# Sequence changes in a nanobody against a Kytococcus DUF6318 protein

The target was a DUF6318 family protein from Kytococcus, or possibly one domain of it.

Target sequence: EGAEAFARWYIETLSYLYEHPKAGVLDKYAGEDCNTCARHVRVARESEERNERADGETYTVLGTGEPLPEEGGFHVTVGFRQNPTTVRDSDGNVVEELSEQPEYGYTFKLHHQGRWVIQKMHPNPEPYYERDGK

Starting nanobody, numbered sequentially rather than by an antibody scheme: EVQLVESGGGLVQPGGSLRLSCAASGSISDVEVMAWYRQAPGKGRELVAGILDDDRLKYADSVKGRFTISRDNAKNTLYLQMNSLRPEDTAVYYCAFIEIGPTRGNDGLYWGQGTLVTVSS

Computed backbone of the complex, before any changes:
């Protein structure tokens, strides 16, 4: 429920925000030193401002790994697929095309002080996790 | 664009040591993660050790105390010192550099071709 559910929710929300951009959704979960988090926050804000939207679901979560305790928090990994999508502006012009990545992941360093905060988050191209439906 | 060249693999007896090198060409200023992964026969690829952009080091539990990851920024080279090698360390070891771009998606992953490490008597 805790760390795994939050990490899954984060990836699902990021995907939703590419399709339906809205600033201010991910900001409160971003630790001050999390560069990846800051990029996600910035992209969501800029996409809303420019009215740029993906034409479908960008990420499909494939599963989560068991949280590993670490000094000050937990590490947890989420595996997901990046689906091919096209990002268009309000006039229908193509701004960006996202290619398929059949398996990718993020590993989160999480801390909980009233809410989850992502202290650090890094891409993980060969994530270890338990697939959903197992 | 980053290109990675791995070296240092080979055959070694249990208890032995090897030092893997991964030389990077091109600009690495946008690289957030430098890591070694390994893939043993019949298993998935797993993280062995990594360096994050804040110089934090991560190790798989199975290698803690035996392996040391390091880098030489002047040479754009990532190292893995492997001591006290065991037969279960036998795998192809891959170097990975991961950059985070300013746009959407998860592009910016670079892999080496891998170097085989075999630990057997």
């Amino acid at each position: 429920e805790g760390a795994e559910a939050f990490a899954r929710w984060y990836i699902e929300t990021l995907s939703y925000l590419y399709e339906h951009p809205k600033a201010g959704v991910l900001d409160k979960y971003a630790g001050e030193d999390c560069n990846t988090c800051a990029r996600h926050v910035r992209v969501a804000r800029e996409s809303e401002e420019r009215n740029e939207r993906a034409d479908g679901e960008t990420y499909t979560v494939l599963g989560t790994g068991e949280p590993l305790p670490e000094e000050g928090g937990f590490h947890v990994t989420v595996g997901f697929r990046q689906n091919p999508t096209t990002v268009r502006d309000s006039d229908g012009n193509v701004v960006e095309e996202l290619s398929e990545q059949p398996e990718y992941g993020y590993t989160f360093k999480l801390h909980h002080q009233g809410r989850w905060v992502i202290q650090k988050m890094h891409p993980n191209p060969e994530p270890y996790y338990e697939r959903d439906g197992k | 664009e980053v290109q990675l060249v791995e070296s240092g693999g080979g055959l070694v007896q249990p208890g032995g040591s090897l030092r893997l090198s991964c030389a990077a060409s091109g600009s690495i200023s946008d690289v957030e993660v430098m890591a070694w992964y390994r893939q043993a026969p019949g298993k998935g690829r797993e993280l062995v050790a990594g360096i994050l952009d804040d110089d934090r080091l991560k190790y798989a539990d199975s290698v803690k105390g035996r392996f040391t990851i390091s880098r030489d920024n002047a040479k754009n080279t990532l190292y893995l010192q492997m001591n006290s090698l065991r037969p279960e360390d036998t795998a192809v070891y891959y170097c990975a550099f991961i950059e985070i771009g300013p746009t959407r998606g998860n592009d910016g992953l670079y892999w080496g071709q891998g170097t085989l490490v075999t630990v057997s008597s």

Nothing here was measured experimentally; all structures and binding effects are computational predictions.

## Design 1: L52Y

Predicted affinity rose with L52Y, in the binder's CDR2 loop. The starting nanobody could not be placed reliably on the target, whereas this design settled with Y52 against target H122. The aromatic ring may have given the histidine a better packing surface than leucine did. This design became the incumbent, the best so far and the basis for further changes.

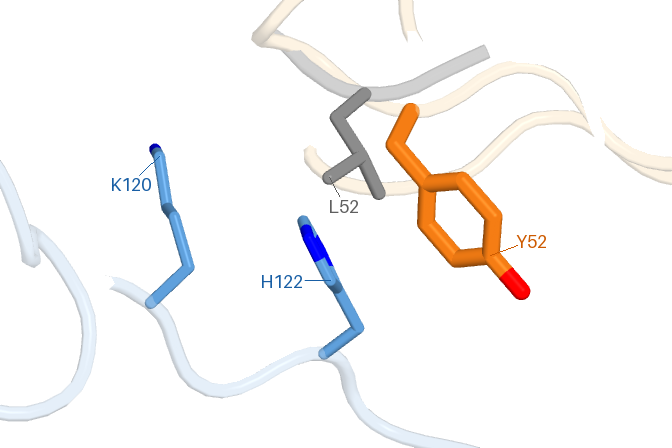
L52Y beside target K120 and H122, with the old side chain in gray, the new one in orange and target residues in blue. Here and below, any dashes link polar atoms that lie close in one sampled model; only those that persist from model to model count as bonds in the text.

## Design 2: N106P

N106P, in CDR3, was predicted to be strongly deleterious. Binder N106 had hydrogen-bonded to target Y59, Q82 and Y106, and through its backbone to Q82 and Q101. With proline, which lacks both a polar side chain and a backbone NH, no dependable binding arrangement emerged. The incumbent kept N106.

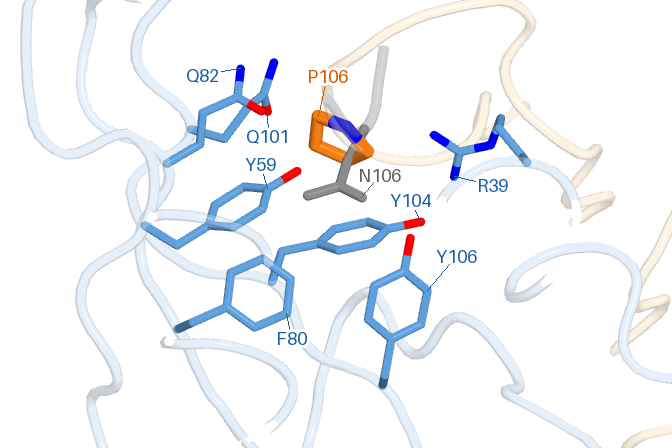
N106P among target Y59, Q82, Q101, Y104 and Y106.

## Design 3: E32L+R56S+G108K

Together, E32L+R56S+G108K were predicted to be beneficial, and all were carried forward. In CDR1, L32 lay against target P123, as glutamate had. S56, like the arginine before it, only grazed target H122, and K108 picked up a faint contact with target Q101.

The binder also shifted. Its D54 replaced D53 in a salt bridge with target K120, its R45 paired with target E126, and its R104 lost a salt bridge with target E96. This design alone could not show which change mattered.

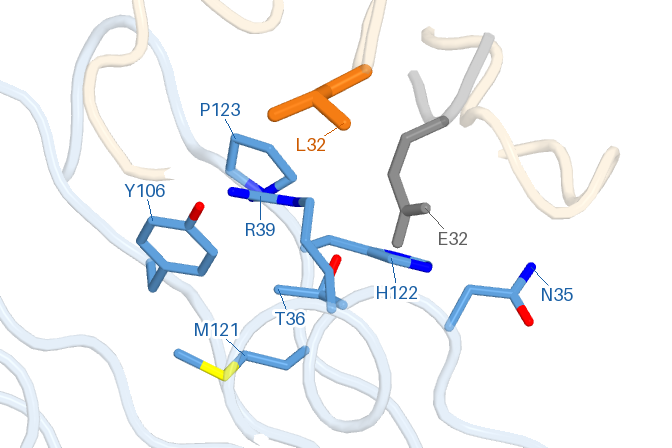
E32L near target T36, R39 and P123.

## Design 4: S56D

S56D was predicted to be neutral, leaving the incumbent in place. Serine had only brushed target H122, while aspartate packed against H122 and formed a salt bridge with target K120. The cost of stripping water from a charged group may have offset that gain.

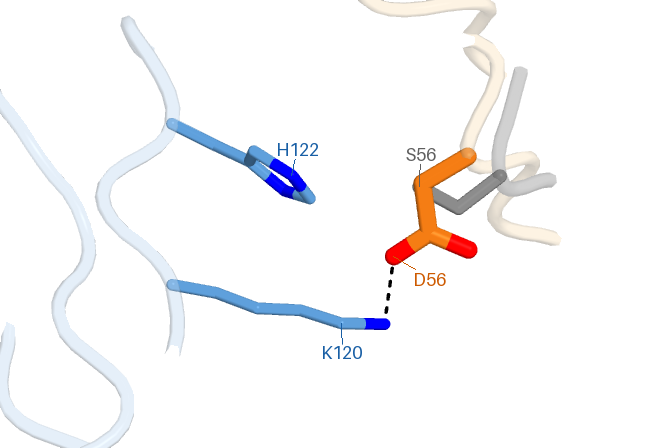
S56D beside target K120 and H122.

## Design 5: N106P

Predicted affinity fell when N106P was made in the shifted incumbent, and the change was dropped. Asparagine had rested on target L98; proline instead met target Y59, Q82 and Y104. Farther away, binder Y37 lost a hydrogen bond to target N124 and binder R45 its salt bridge with target E126, suggesting that a stiffer loop disturbed the wider fit.

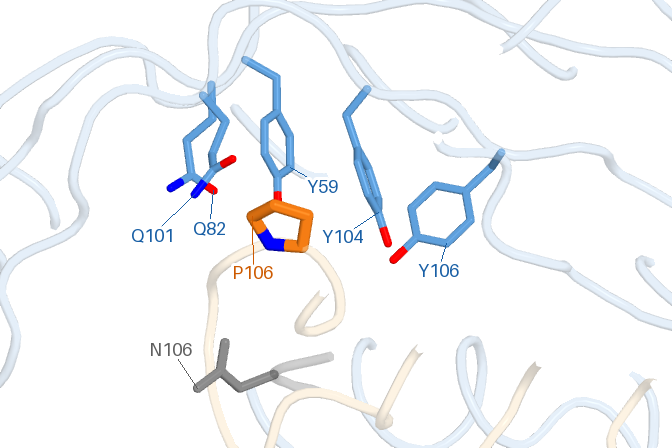
N106P near target Y59, Q82 and Y104, with the old binder superimposed on the new pose.

## Design 6: L32E

The reversion L32E was predicted to be harmful. Glutamate still touched target P123 and added a hydrogen bond to target T36, but binder V33 came away from target P125 and binder D54 lost its hydrogen bond to target H122. This isolated one change from design 3 and supported keeping L32, perhaps because a nonpolar side chain better suited the proline ring.

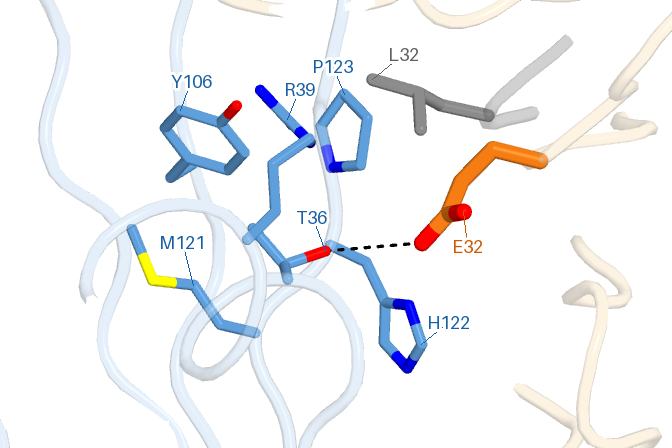
L32E near target T36 and P123.

## Design 7: V33L

With V33L, in CDR1, predicted affinity rose, giving a new incumbent. Local packing did not explain this, since valine had sat against target P123 and P125 and leucine only skimmed them. The benefit may have come from CDR3, where R104 regained its salt bridge with target E96 and its packing against target L98, and the G105 backbone bonded to target Y18.

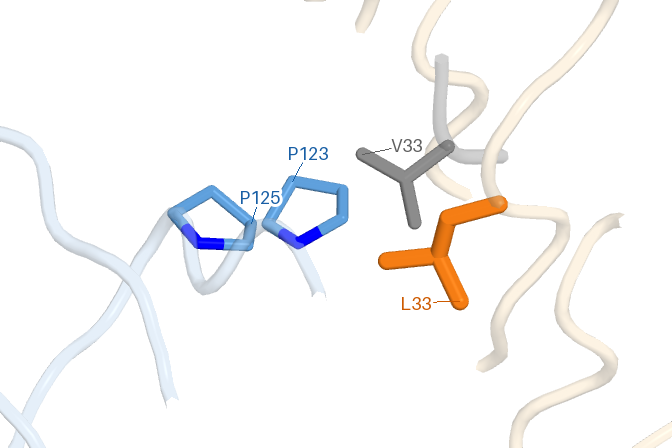
V33L beside target P123 and P125.

## Design 8: S56D

On this incumbent, S56D was predicted to be deleterious. Serine now had a hydrogen bond to target K120, which aspartate exchanged for a salt bridge while also packing against target H122. These apparently favorable contacts did not account for the result. S56 stayed.

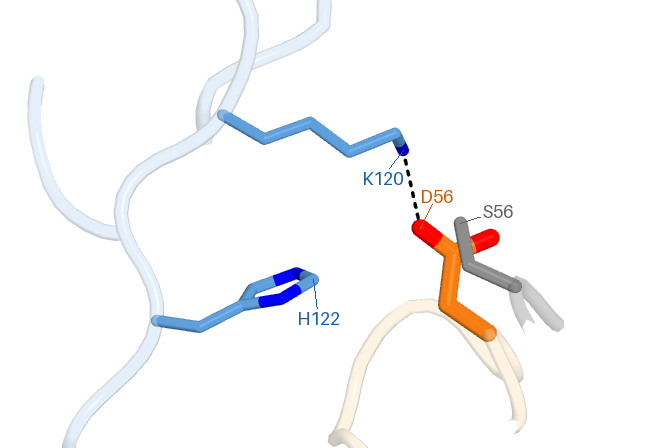
S56D with target K120 and H122.

## Design 9: T103K

T103K, in CDR3, was predicted to be harmless but brought no gain, so it was not adopted. Threonine had touched target V43 and made a backbone hydrogen bond to target E96; lysine lay against target V95 instead. Binder R45 gained a salt bridge with target E126 as binder R104 lost one with E96, possibly an even trade.

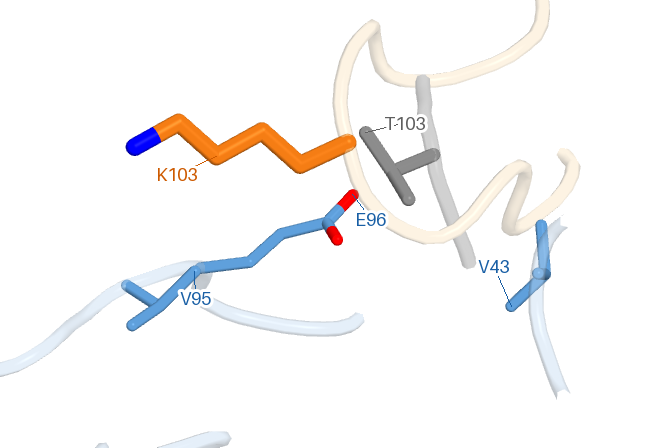
T103K near target V43, V95 and E96.

## Design 10: L109I

L109I, also in CDR3, was predicted to be helpful and entered the incumbent. Leucine had leaned on target P125, whereas isoleucine met target Y104. Binder L32 and L33 both closed onto target P123, and binder D53 hydrogen-bonded to target N35, although binder I98 left target Y104. Isoleucine is the same size as leucine but branches nearer the backbone, so shape probably made the difference.

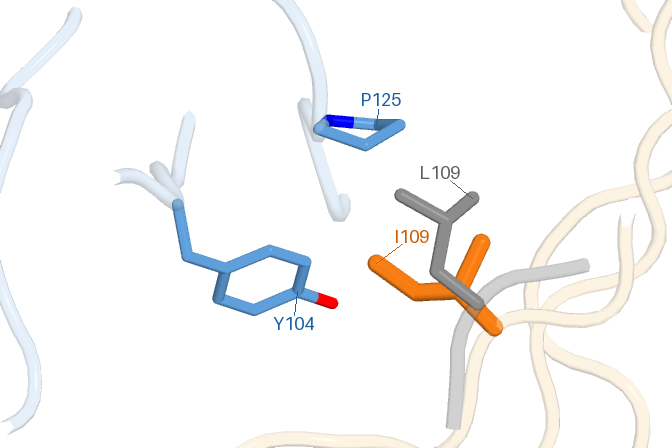
L109I with target Y104 and P125.

## Design 11: D107L

Predicted affinity fell with D107L. Binder D107 had formed a salt bridge with target R39 and hydrogen bonds with target Y104 and Y106. Leucine packed against both tyrosines but could supply none of those polar bonds. Despite its aromatic rings, this site appeared to prefer a charged hydrogen-bond acceptor, and D107 was retained.

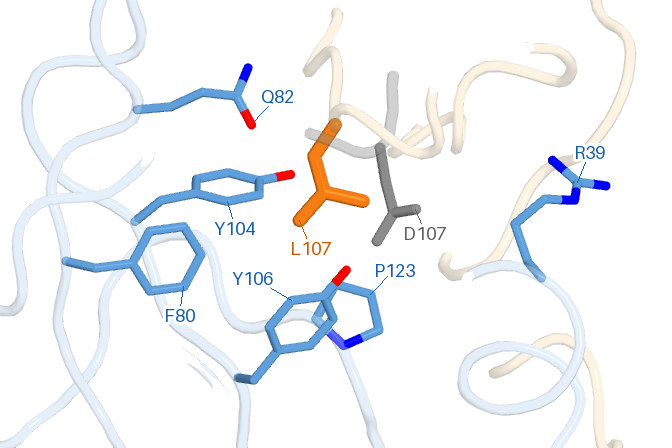
D107L among target R39, Y104 and Y106.

## Design 12: D54K

The charge reversal D54K was predicted to be very harmful and was discarded. Binder D54 had paired with target K120 and hydrogen-bonded to target H122, but lysine found no lasting partner. Repulsion from K120 was a plausible cause, and neighboring binder D53 also lost its bond to target N35.

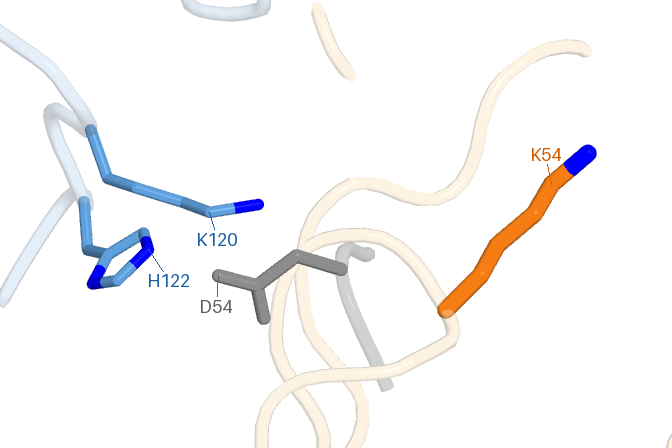
D54K near target K120 and H122.

## Design 13: L32E+D54G+S56D

Predicted affinity fell steeply with L32E+D54G+S56D, and none was kept. Binder E32 still lay on target P123, but G54 gave up the aspartate's contacts with target K120 and H122. Binder D56 bonded to H122 without replacing the salt bridge. Losing D54 probably contributed, though the other changes had each been predicted to be harmful alone on earlier incumbents.

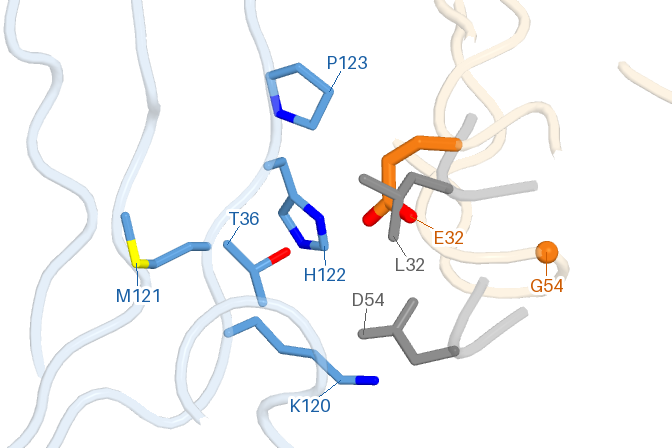
L32E and D54G near target T36, K120, H122 and P123.

## Design 14: S29T+S56D+K58E

S29T+S56D+K58E was predicted to be strongly deleterious, and the incumbent stood. Binder positions 29 and 58 made no persistent target contact before or after, while D56 gained a salt bridge with target K120. Elsewhere, binder L33, D53 and G101 lost contacts with target P123, N35 and R39, respectively. Extra negative charge may have unsettled the already acidic CDR2, but no single change could be blamed.

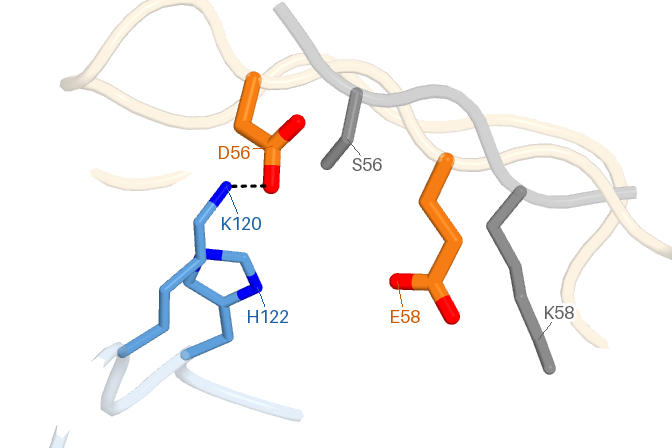
S56D and K58E with target K120 and H122.

## Design 15: N106P

N106P brought a large fall in predicted affinity and was rejected. Binder N106 had hydrogen-bonded to target Y59, Q82 and Q101; proline merely rested against Y59 and Q82. The backbone of binder G101 through T103 also lost bonds to target R39 and R42, suggesting that the disturbance spread along CDR3.

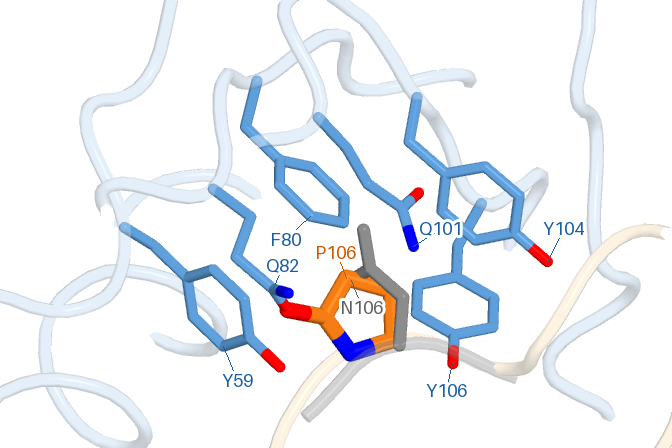
N106P beside target Y59, Q82, Q101 and Y104.

## Design 16: S56D

Alone, S56D was again predicted to be harmful, so serine remained. Aspartate replaced a glancing contact with target H122 with closer packing and a salt bridge to target K120. However, binder L32 and L33 left target P123, and binder D53 lost its bond to target N35. The local gain may have come at the expense of the surrounding fit.

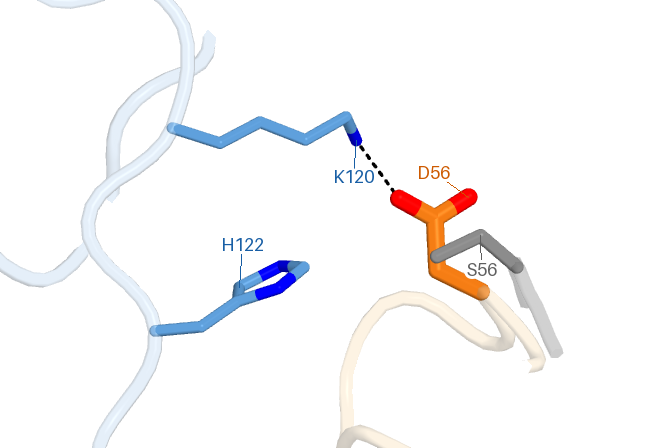
S56D next to target K120 and H122.

## Design 17: R104S

Predicted affinity fell sharply with R104S, and the incumbent kept arginine. Binder R104 had packed against target Y18, V87 and L98, hydrogen-bonded to target S47, and formed salt bridges with target E52 and E96. Serine made only backbone bonds, to Y18 and E96. The site seemed to need both arginine's long stem and its positive tip.

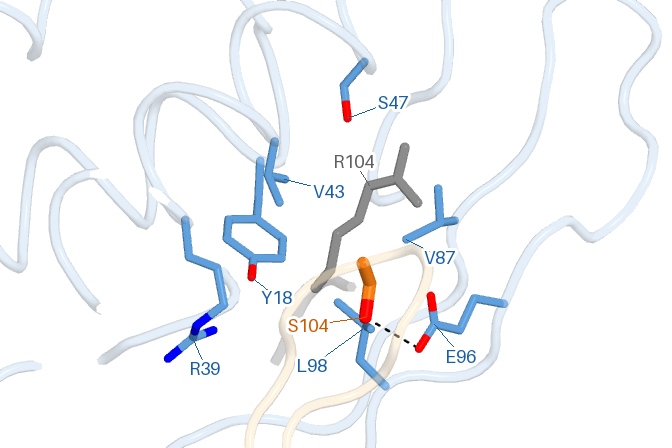
R104S among target Y18, S47, V87, E96 and L98.

## The resulting nanobody: E32L+V33L+L52Y+R56S+G108K+L109I

Design 10 was the best overall, with a confidently modelled interface and predicted affinity far above that of the start.

Final sequence: EVQLVESGGGLVQPGGSLRLSCAASGSISDVLLMAWYRQAPGKGRELVAGIYDDDSLKYADSVKGRFTISRDNAKNTLYLQMNSLRPEDTAVYYCAFIEIGPTRGNDKIYWGQGTLVTVSS

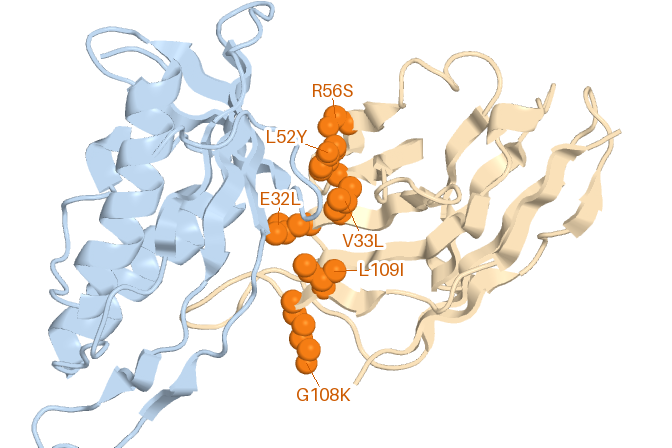
The final complex, with the target in pale blue, the binder in pale orange and side chains that differ from the start as orange spheres.

## What this target wants from a binder

The predictions favored a polar CDR3 core: long, positive R104 reaching target E52 and E96, N106 hydrogen-bonding around target Y59 and Q82, and acidic D107 facing target R39, Y104 and Y106. The loop's backbone added bonds to target Y18, R39 and R42.

Around that core, they favored aliphatic binder L32 and L33 against target P123, and branched I109 against target Y104. In CDR2, they favored aromatic Y52 on target H122 and acidic D54 paired with target K120. Binder S56 was better left neutral than made acidic, while K108 was never tested alone.

In the binder, the predictions argued against proline at 106, a short side chain at 104, a nonpolar one at 107, a positive one at 54, and acids at 32 or 56. An added hydrogen bond or salt bridge did not reliably raise predicted affinity, so each had to be weighed against what the rest of the interface lost.